Designing a minibinder against an archaeal ArsR family regulator

The target is an ArsR family transcriptional regulator from Archaea, or possibly one domain of it. Its site combines helices, short strands and loops, with hydrophobic side chains lying beside charged ones.

Target sequence: MPGEIRLKDVLSMGRLERIVMEYFIKNISVGEIIALIELREEVKRRASRGEKDLVPELDDVVIEREVSRVISRLITAGYLEYKGGVYNLSKPLIEELKKKLGRLDPGIPKNMESLA

Starting binder, 90 residues: MSEFERELKRIFQEAFREAQETKPDDEETKSKIFRRFENKVLELLEKNPSEESWNILKKISHKNPPFKGLSPKWREILERIYKKFKELKQ

This is the structural model for those sequences.
């Protein structure tokens, strides 16, 4: 269906978008403050392991700004939802995860290639 | 539910109750409540420095923030708790 969002869409996203989506596919629902802290540090970790051009600069303020912009775009596109200080994986994606996994276990690593 | 999760919920609930009993403009009392909260959480994490404990903290924190309208202070506390947790994990 045109406009229908799917887990497989993540595989064709940009690198930062994929990092953010994988984070929320793993965690499902996370308060905005902790999400930004953890995503900032994940970007730093990936950059230290050689992933290049994730952000213009490896500065905390710049990373947080870029991650926030990605989150906003993903909310607008329907992949994430925000309510009451909490980011959530969108309901269609939660339902797709439930179908593929049988149940949700937040915080357990999930392999995107096997889910798509 | 684990003893860690029960104790963490008690810490959050106590801080939330104290914050509700505090006047909105009483920053000194709020700071004391924040400091006690942070110390209790850090103590509990030091006893249980696992990823599972951190995931439980994440789950509880977004449901029961101790203070409304104190986002900058709340962020500073969570930054310090996160950094301490990472030090404990190495």
């Amino acid at each position: 269906m045109p406009g229908e969002i799917r887990l497989k869409d993540v595989l064709s996203m940009g690198r930062l978008e994929r990092i953010v989506m994988e984070y929320f596919i793993k965690n499902i629902s996370v308060g905005e403050i902790i999400a930004l802290i953890e995503l900032r540090e994940e970007v730093k970790r990936r950059a230290s392991r050689g992933e290049k051009d994730l952000v213009p600069e490896l500065d905390d303020v710049v990373i947080e700004r870029e991650v926030s912009r990605v989150i906003s775009r993903l909310i607008t596109a329907g992949y994430l939802e925000y309510k009451g200080g909490v980011y959530n994986l969108s309901k269609p994606l939660i339902e797709e995860l439930k179908k593929k996994l049988g149940r949700l276990d937040p915080g357990i690593p999930k392999n995107m290639e096997s889910l798509a | 539910m684990s003893e860690f999760e029960r104790e963490l919920k008690r810490i959050f609930q106590e801080a939330f109750r104290e914050a509700q009993e505090t006047k909105p403009d009483d920053e000194e009392t709020k700071s004391k409540i924040f400091r006690r909260f942070e110390n209790k959480v850090l103590e509990l994490l030091e006893k249980n420095p696992s990823e599972e404990s951190w995931n439980i903290l994440k789950k509880i924190s977004h449901k029961n923030p101790p203070f409304k309208g104190l986002s900058p202070k709340w962020r500073e506390i969570l930054e310090r708790i996160y950094k301490k947790f990472k030090e404990l994990k190495q």

All structures and outcomes here are computed predictions, and none comes from an experiment. Each candidate makes substitutions in the incumbent, the best binder so far, and is compared with it.

What happens when lysine 58 goes to arginine and glutamate 79 to alanine? Lys58, on binder helix 3, hydrogen-bonds to target Asn27, packs against Ile34 and Glu38, and forms a salt bridge with Glu38. Glu79, on binder helix 4, rests on target Ile37 and pairs with Arg40, though it lies near the like-charged Glu64.

Prediction: A large loss, with no reliable pose. Arginine keeps the charge but changes its geometry, while alanine cannot form a salt bridge. Either could be responsible.

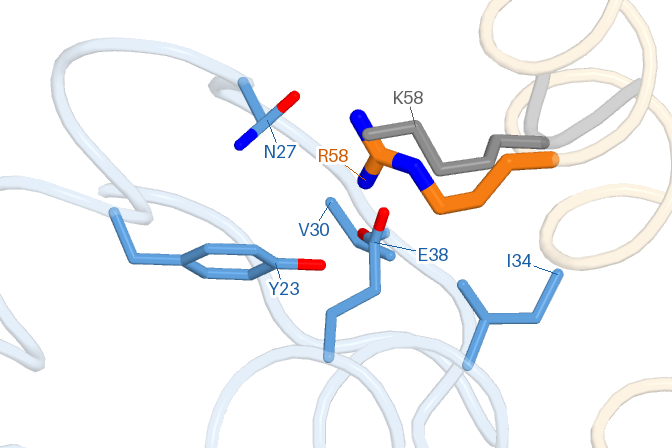
Lysine 58 to arginine, overlaid on the incumbent's pose near target Asn27, Ile34 and Glu38, with the old side chain gray, the new one orange and target residues blue. The close-ups each come from a single predicted structure, whose polar contacts are dashed; the text follows the consensus of the predictions, so the two can differ.

How does glutamate 79 to aspartate fare alone? This shortens the acid that touches target Ile37 and Arg40.

Prediction: It ranks far lower. Asp79 keeps the Arg40 salt bridge but loses the packing on Ile37, and binder Lys83 now sits near the like-charged Arg40. Side-chain length appears to matter as well as charge.

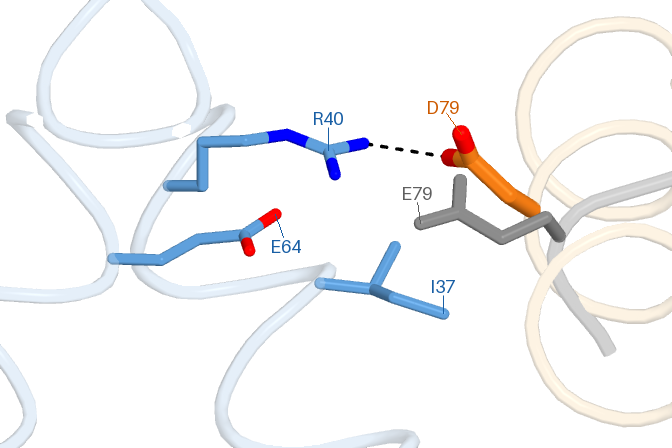
Glutamate 79 to aspartate, with target Ile37, Arg40 and Glu64.

What about lysine 58 to glutamate? This reverses the charge of the residue bonded to target Asn27 and Glu38.

Prediction: The candidate comes out far behind and cannot be placed with confidence. An acid facing Glu38 probably turns attraction into repulsion.

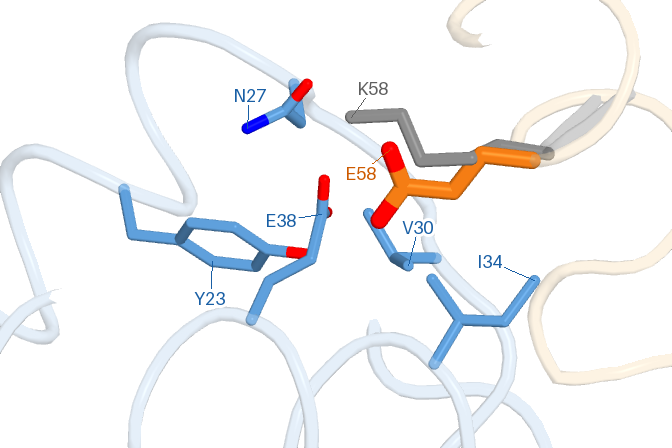
Lysine 58 to glutamate, overlaid on the incumbent's pose near target Asn27, Ile34 and Glu38.

What follows from leucine 78 to glycine with lysine 86 to alanine? Both are on binder helix 4, where Leu78 packs against target Ile33 and Ile34, and Lys86 lies near the like-charged Arg45.

Prediction: Binding is predicted to be much worse, and the pose is uncertain. Glycine removes a hydrophobic side chain and tends to destabilize helices, making it the likelier cause, though the pair is not separated.

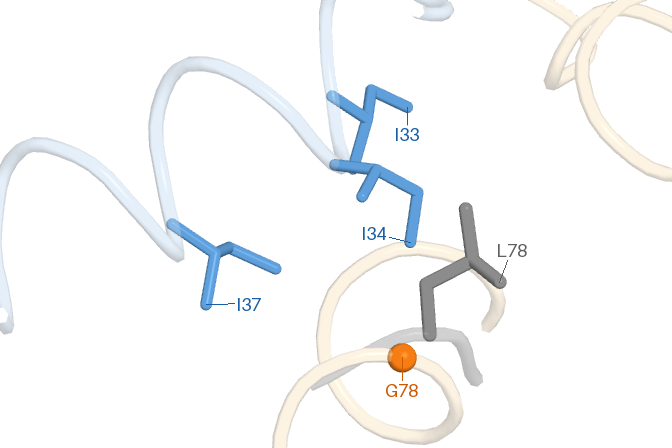
Leucine 78 to glycine, with target Ile33, Ile34 and Ile37.

What does lysine 86 to tyrosine do? It replaces the positive charge near target Arg45 with an aromatic ring.

Prediction: The candidate ranks lower. Tyr86 packs on target Ile37 and Glu41, while binder Trp74 loses contact with Ile33. Less repulsion and new packing look favorable, so the contacts do not readily explain the loss.

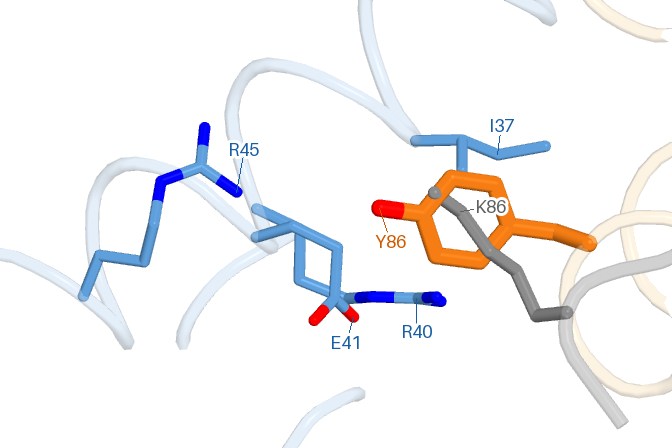
Lysine 86 to tyrosine, with the old binder overlaid on the new pose near target Ile37, Glu41 and Arg45.

How do serine 61 to aspartate and tyrosine 82 to arginine fare together? Ser61, on binder helix 3, only grazes target Ile34. Tyr82, on helix 4, lies against target Ile37 and Glu41.

Prediction: They bring a large loss and leave no dependable pose. Both put charge beside a target isoleucine, which may be costly, but their shares are unknown.

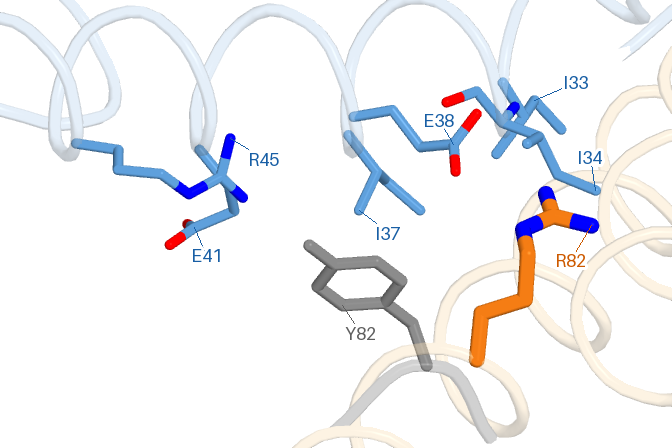
Tyrosine 82 to arginine, overlaid on the incumbent's pose near target Ile37, Glu38 and Glu41.

What is the effect of histidine 62 to alanine? His62, on binder helix 3, packs against Val86 in a target strand.

Prediction: This candidate comes out ahead and becomes the incumbent. Ala62 touches both target Val30 and Val86, suggesting that a small nonpolar group fits these strands more snugly. Elsewhere, binder Trp74 loses its contact with target Ile33, and binder Lys86 is no longer close to target Arg45.

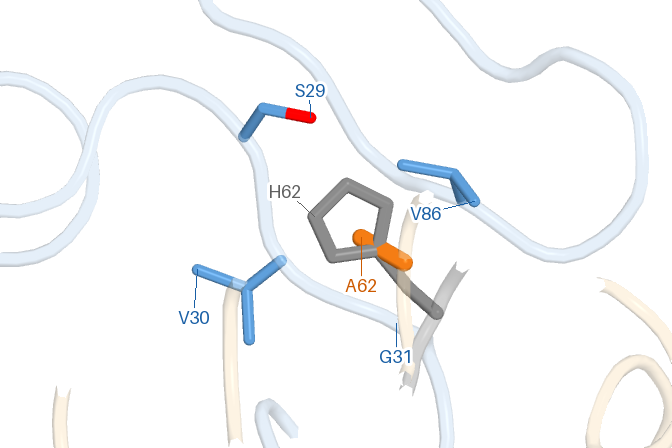
Histidine 62 to alanine, with target Val30, Gly31 and Val86.

With Ala62 in place, what about lysine 58 to glutamine and leucine 78 to isoleucine? Lys58 still bonds to target Asn27 and Glu38, and Leu78 here packs on target Ile33.

Prediction: The pair ranks far lower, without a trustworthy pose. Glutamine can hydrogen-bond but cannot form a salt bridge, and isoleucine branches closer to the backbone than leucine. Either may spoil the fit.

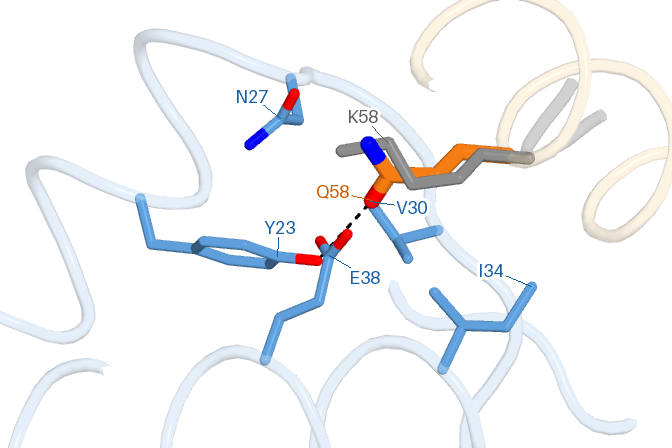
Lysine 58 to glutamine, with target Asn27, Ile34 and Glu38.

What comes of lysine 58 to phenylalanine with glutamate 79 to lysine? The original residues form salt bridges with target Glu38 and Arg40, respectively.

Prediction: A large loss, with no convincing placement. Neither bridge can survive, and Lys79 would face another positive charge in Arg40, which together offers a likely explanation.

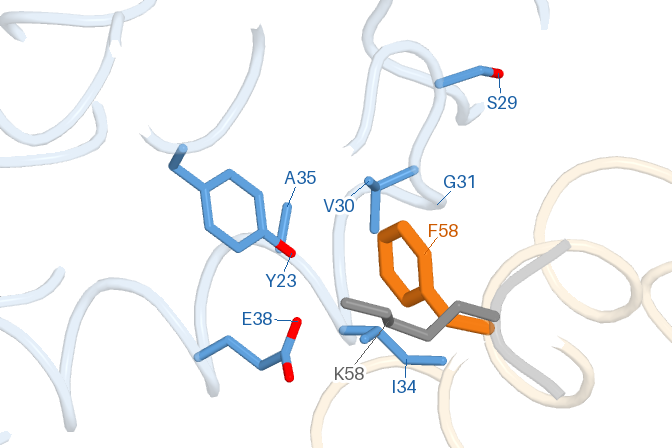
Lysine 58 to phenylalanine, overlaid on the incumbent's pose near target Val30, Ile34 and Glu38.

How does the binder respond to glycine 69 to asparagine and tyrosine 82 to tryptophan? Gly69, on binder helix 4, has no consistent target contact, while Tyr82 now packs against target Ile37, Glu38 and Glu41.

Prediction: It is predicted to bind worse. Asn69 gains a hydrogen bond to target Glu32, but Trp82 touches only Ile37 and Glu41, and binder Leu70 loses its packing on target Ile33. The altered packing may outweigh the new bond, though neither substitution is isolated.

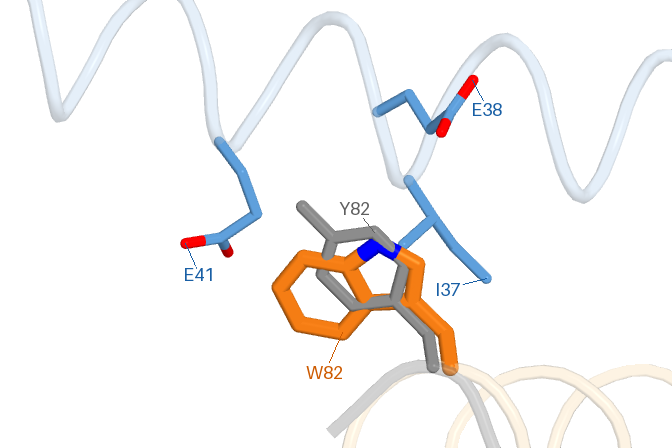
Tyrosine 82 to tryptophan, with target Ile37, Glu38 and Glu41.

What does phenylalanine 67 to alanine do? Phe67 sits in a binder loop and makes no lasting contact with the target.

Prediction: The ranking is about level, and the incumbent stays. Ala67 makes no steady contact either, and binder Ala62 loses its packing on target Val30. The ring seems to contribute little to predicted binding.

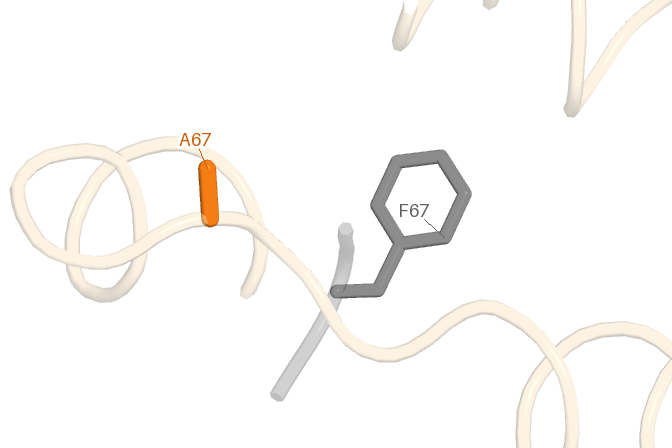
Phenylalanine 67 to alanine, with the old binder overlaid on the new pose and no target residue near enough to draw.

What about alanine 62 to threonine with glutamate 79 to glutamine? Ala62 sits against target Val30 and Val86, and Glu79 against target Ile37 and Arg40.

Prediction: The candidate comes out behind. Thr62 keeps both valines and adds packing and a backbone hydrogen bond at target Gly31. Gln79 keeps Ile37 but loses the Arg40 salt bridge. Binder Lys58 also gains target Val30, while binder Leu70 loses target Ile33. The missing bridge is a plausible cause, although threonine could contribute.

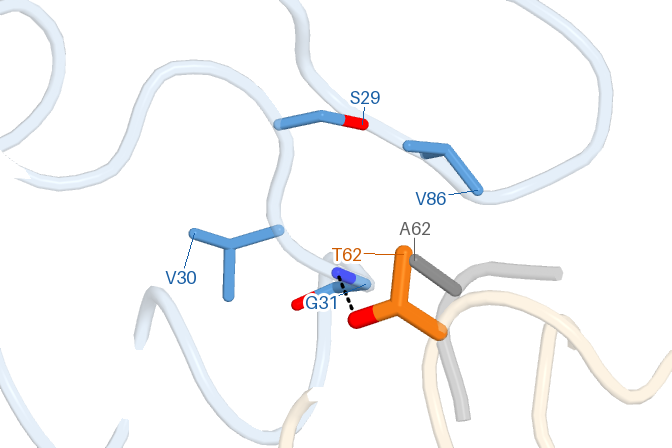
Alanine 62 to threonine, with target Val30, Gly31 and Val86.

How do serine 61 to leucine and phenylalanine 67 to glutamate perform? Ser61 merely brushes target Ile34, and Phe67 has no stable partner on the target.

Prediction: A gain, and both substitutions enter the incumbent. Leu61 packs on Ile34, as do binder Trp54 and Leu78, while binder Arg75 loses its packing on target Ile33. Glu67 makes no steady contact. Fuller hydrophobic cover of Ile34 is the likely reason, but leucine is not tested alone.

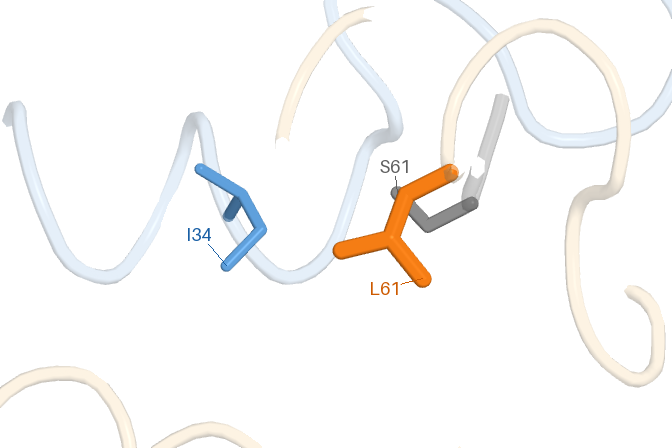
Serine 61 to leucine, with target Ile34.

What happens with asparagine 55 to proline and glutamate 79 to aspartate? Asn55, on binder helix 3, makes only slight contact with target Asn27, and Glu79 still meets target Ile37 and Arg40.

Prediction: This candidate ranks far lower, and its pose is unresolved. Aspartate alone gives a large predicted loss in the starting binder, and proline may add to it by distorting the helix.

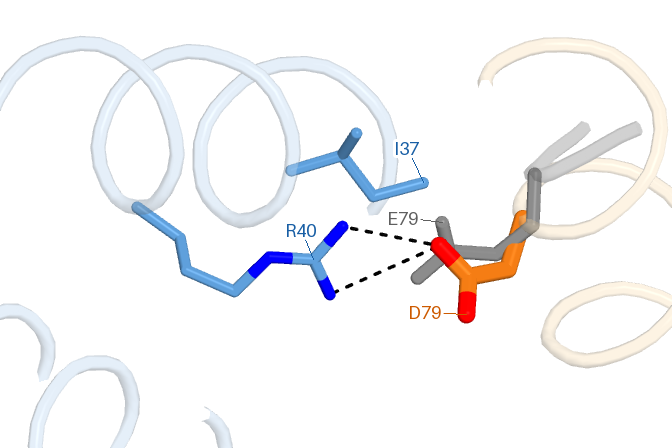
Glutamate 79 to aspartate, with target Ile37 and Arg40.

What is the effect of lysine 58 to asparagine? A short, neutral side chain replaces the one spanning target Asn27, Ile34 and Glu38.

Prediction: Much worse binding is predicted, with no reliable pose. Asparagine probably lacks both the reach and the charge these contacts need.

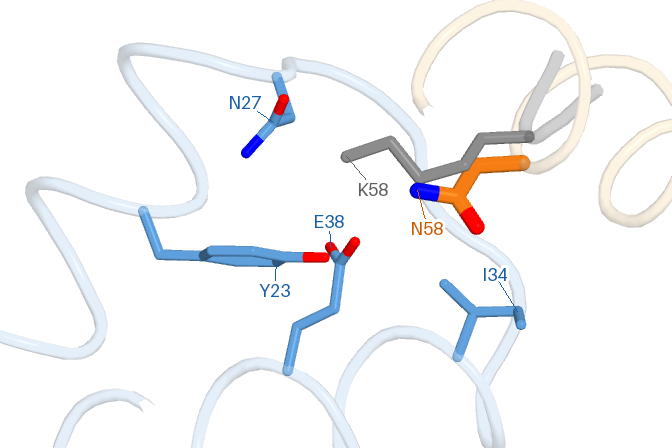
Lysine 58 to asparagine, with target Asn27, Ile34 and Glu38.

What about leucine 78 to lysine with glutamate 79 to lysine? Leu78 covers target Ile33 and Ile34, and Glu79 meets target Ile37 and Arg40.

Prediction: The pair falls far behind and cannot be positioned confidently. One lysine would put charge on a hydrophobic patch and the other would face Arg40, so both are plausible causes.

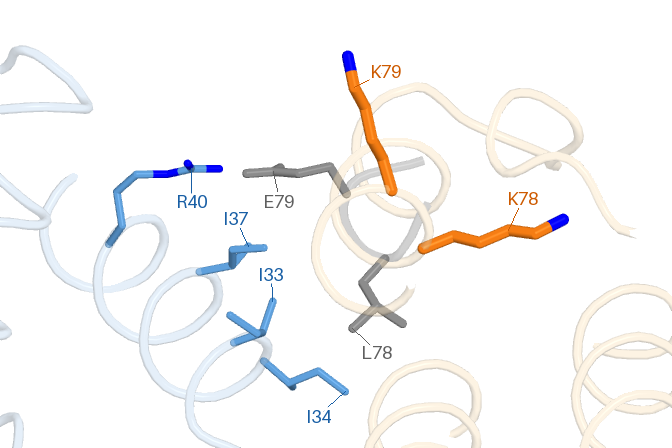
Leucine 78 to lysine and glutamate 79 to lysine, with target Ile33, Ile34, Ile37 and Arg40.

How do asparagine 39 to lysine and lysine 59 to glutamine fare? Asn39, on binder helix 2, and Lys59, on helix 3, both lack steady target contacts.

Prediction: The candidate ranks higher and becomes the incumbent. Lys39 makes no steady contact and Gln59 only grazes target Pro106, but binder Asn55 gains a hydrogen bond to the backbone of target Gly107. That bond may help, though the contacts do not reveal which substitution brings it about.

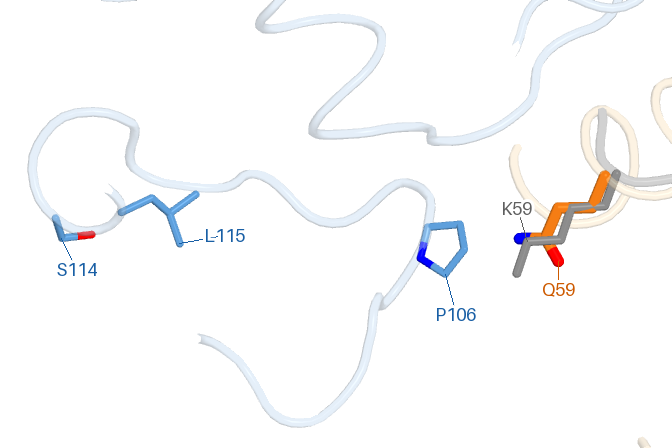
Lysine 59 to glutamine, with target Pro106, Ser114 and Leu115.

This incumbent is the best design overall, carrying Lys39, Gln59, Leu61, Ala62 and Glu67. It is predicted to bind far better than the start, with a confidently modelled interface.

Final sequence: MSEFERELKRIFQEAFREAQETKPDDEETKSKIFRRFEKKVLELLEKNPSEESWNILKQILAKNPPEKGLSPKWREILERIYKKFKELKQ

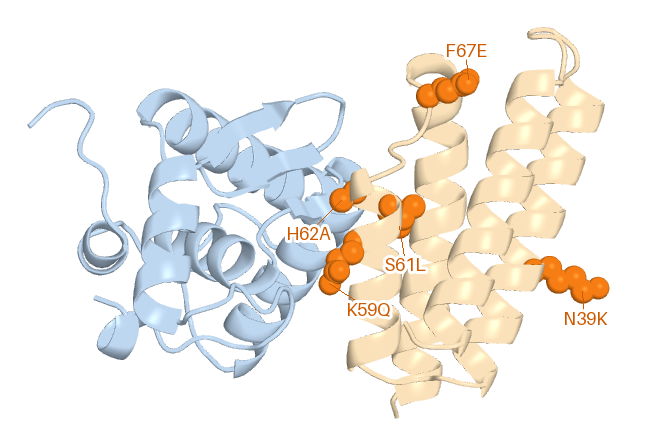
The final complex, with the target pale blue, the binder pale orange and side chains that differ from the start as orange spheres.

The predictions favor a binder that covers target Ile33, Ile34 and Ile37 with helices 3 and 4 and matches the charges around them. Binder Trp54, Leu61 and Leu78 supply hydrophobic bulk at Ile34, with Leu78 also on Ile33, and Tyr82 lies across Ile37, Glu38 and Glu41. Position 62 favors small, nonpolar alanine beside target Val30, while binder Pro65 covers target Val86.

Among the polar positions, the predictions favor lysine at 58, reaching target Asn27 and Glu38, and glutamate at 79, long enough to touch Ile37 while pairing with Arg40. Supporting bonds join binder Trp54 to target Glu38, binder Arg75 to target Glu64, and binder Asn55 to the target's Gly107 backbone. The predictions disfavor replacing Lys58 or shortening Glu79. On evidence from paired substitutions, they also disfavor removing the charge at 79, replacing Leu78 or Tyr82, and putting charge against the isoleucines. An added contact, as with Tyr86, does not by itself improve predicted binding.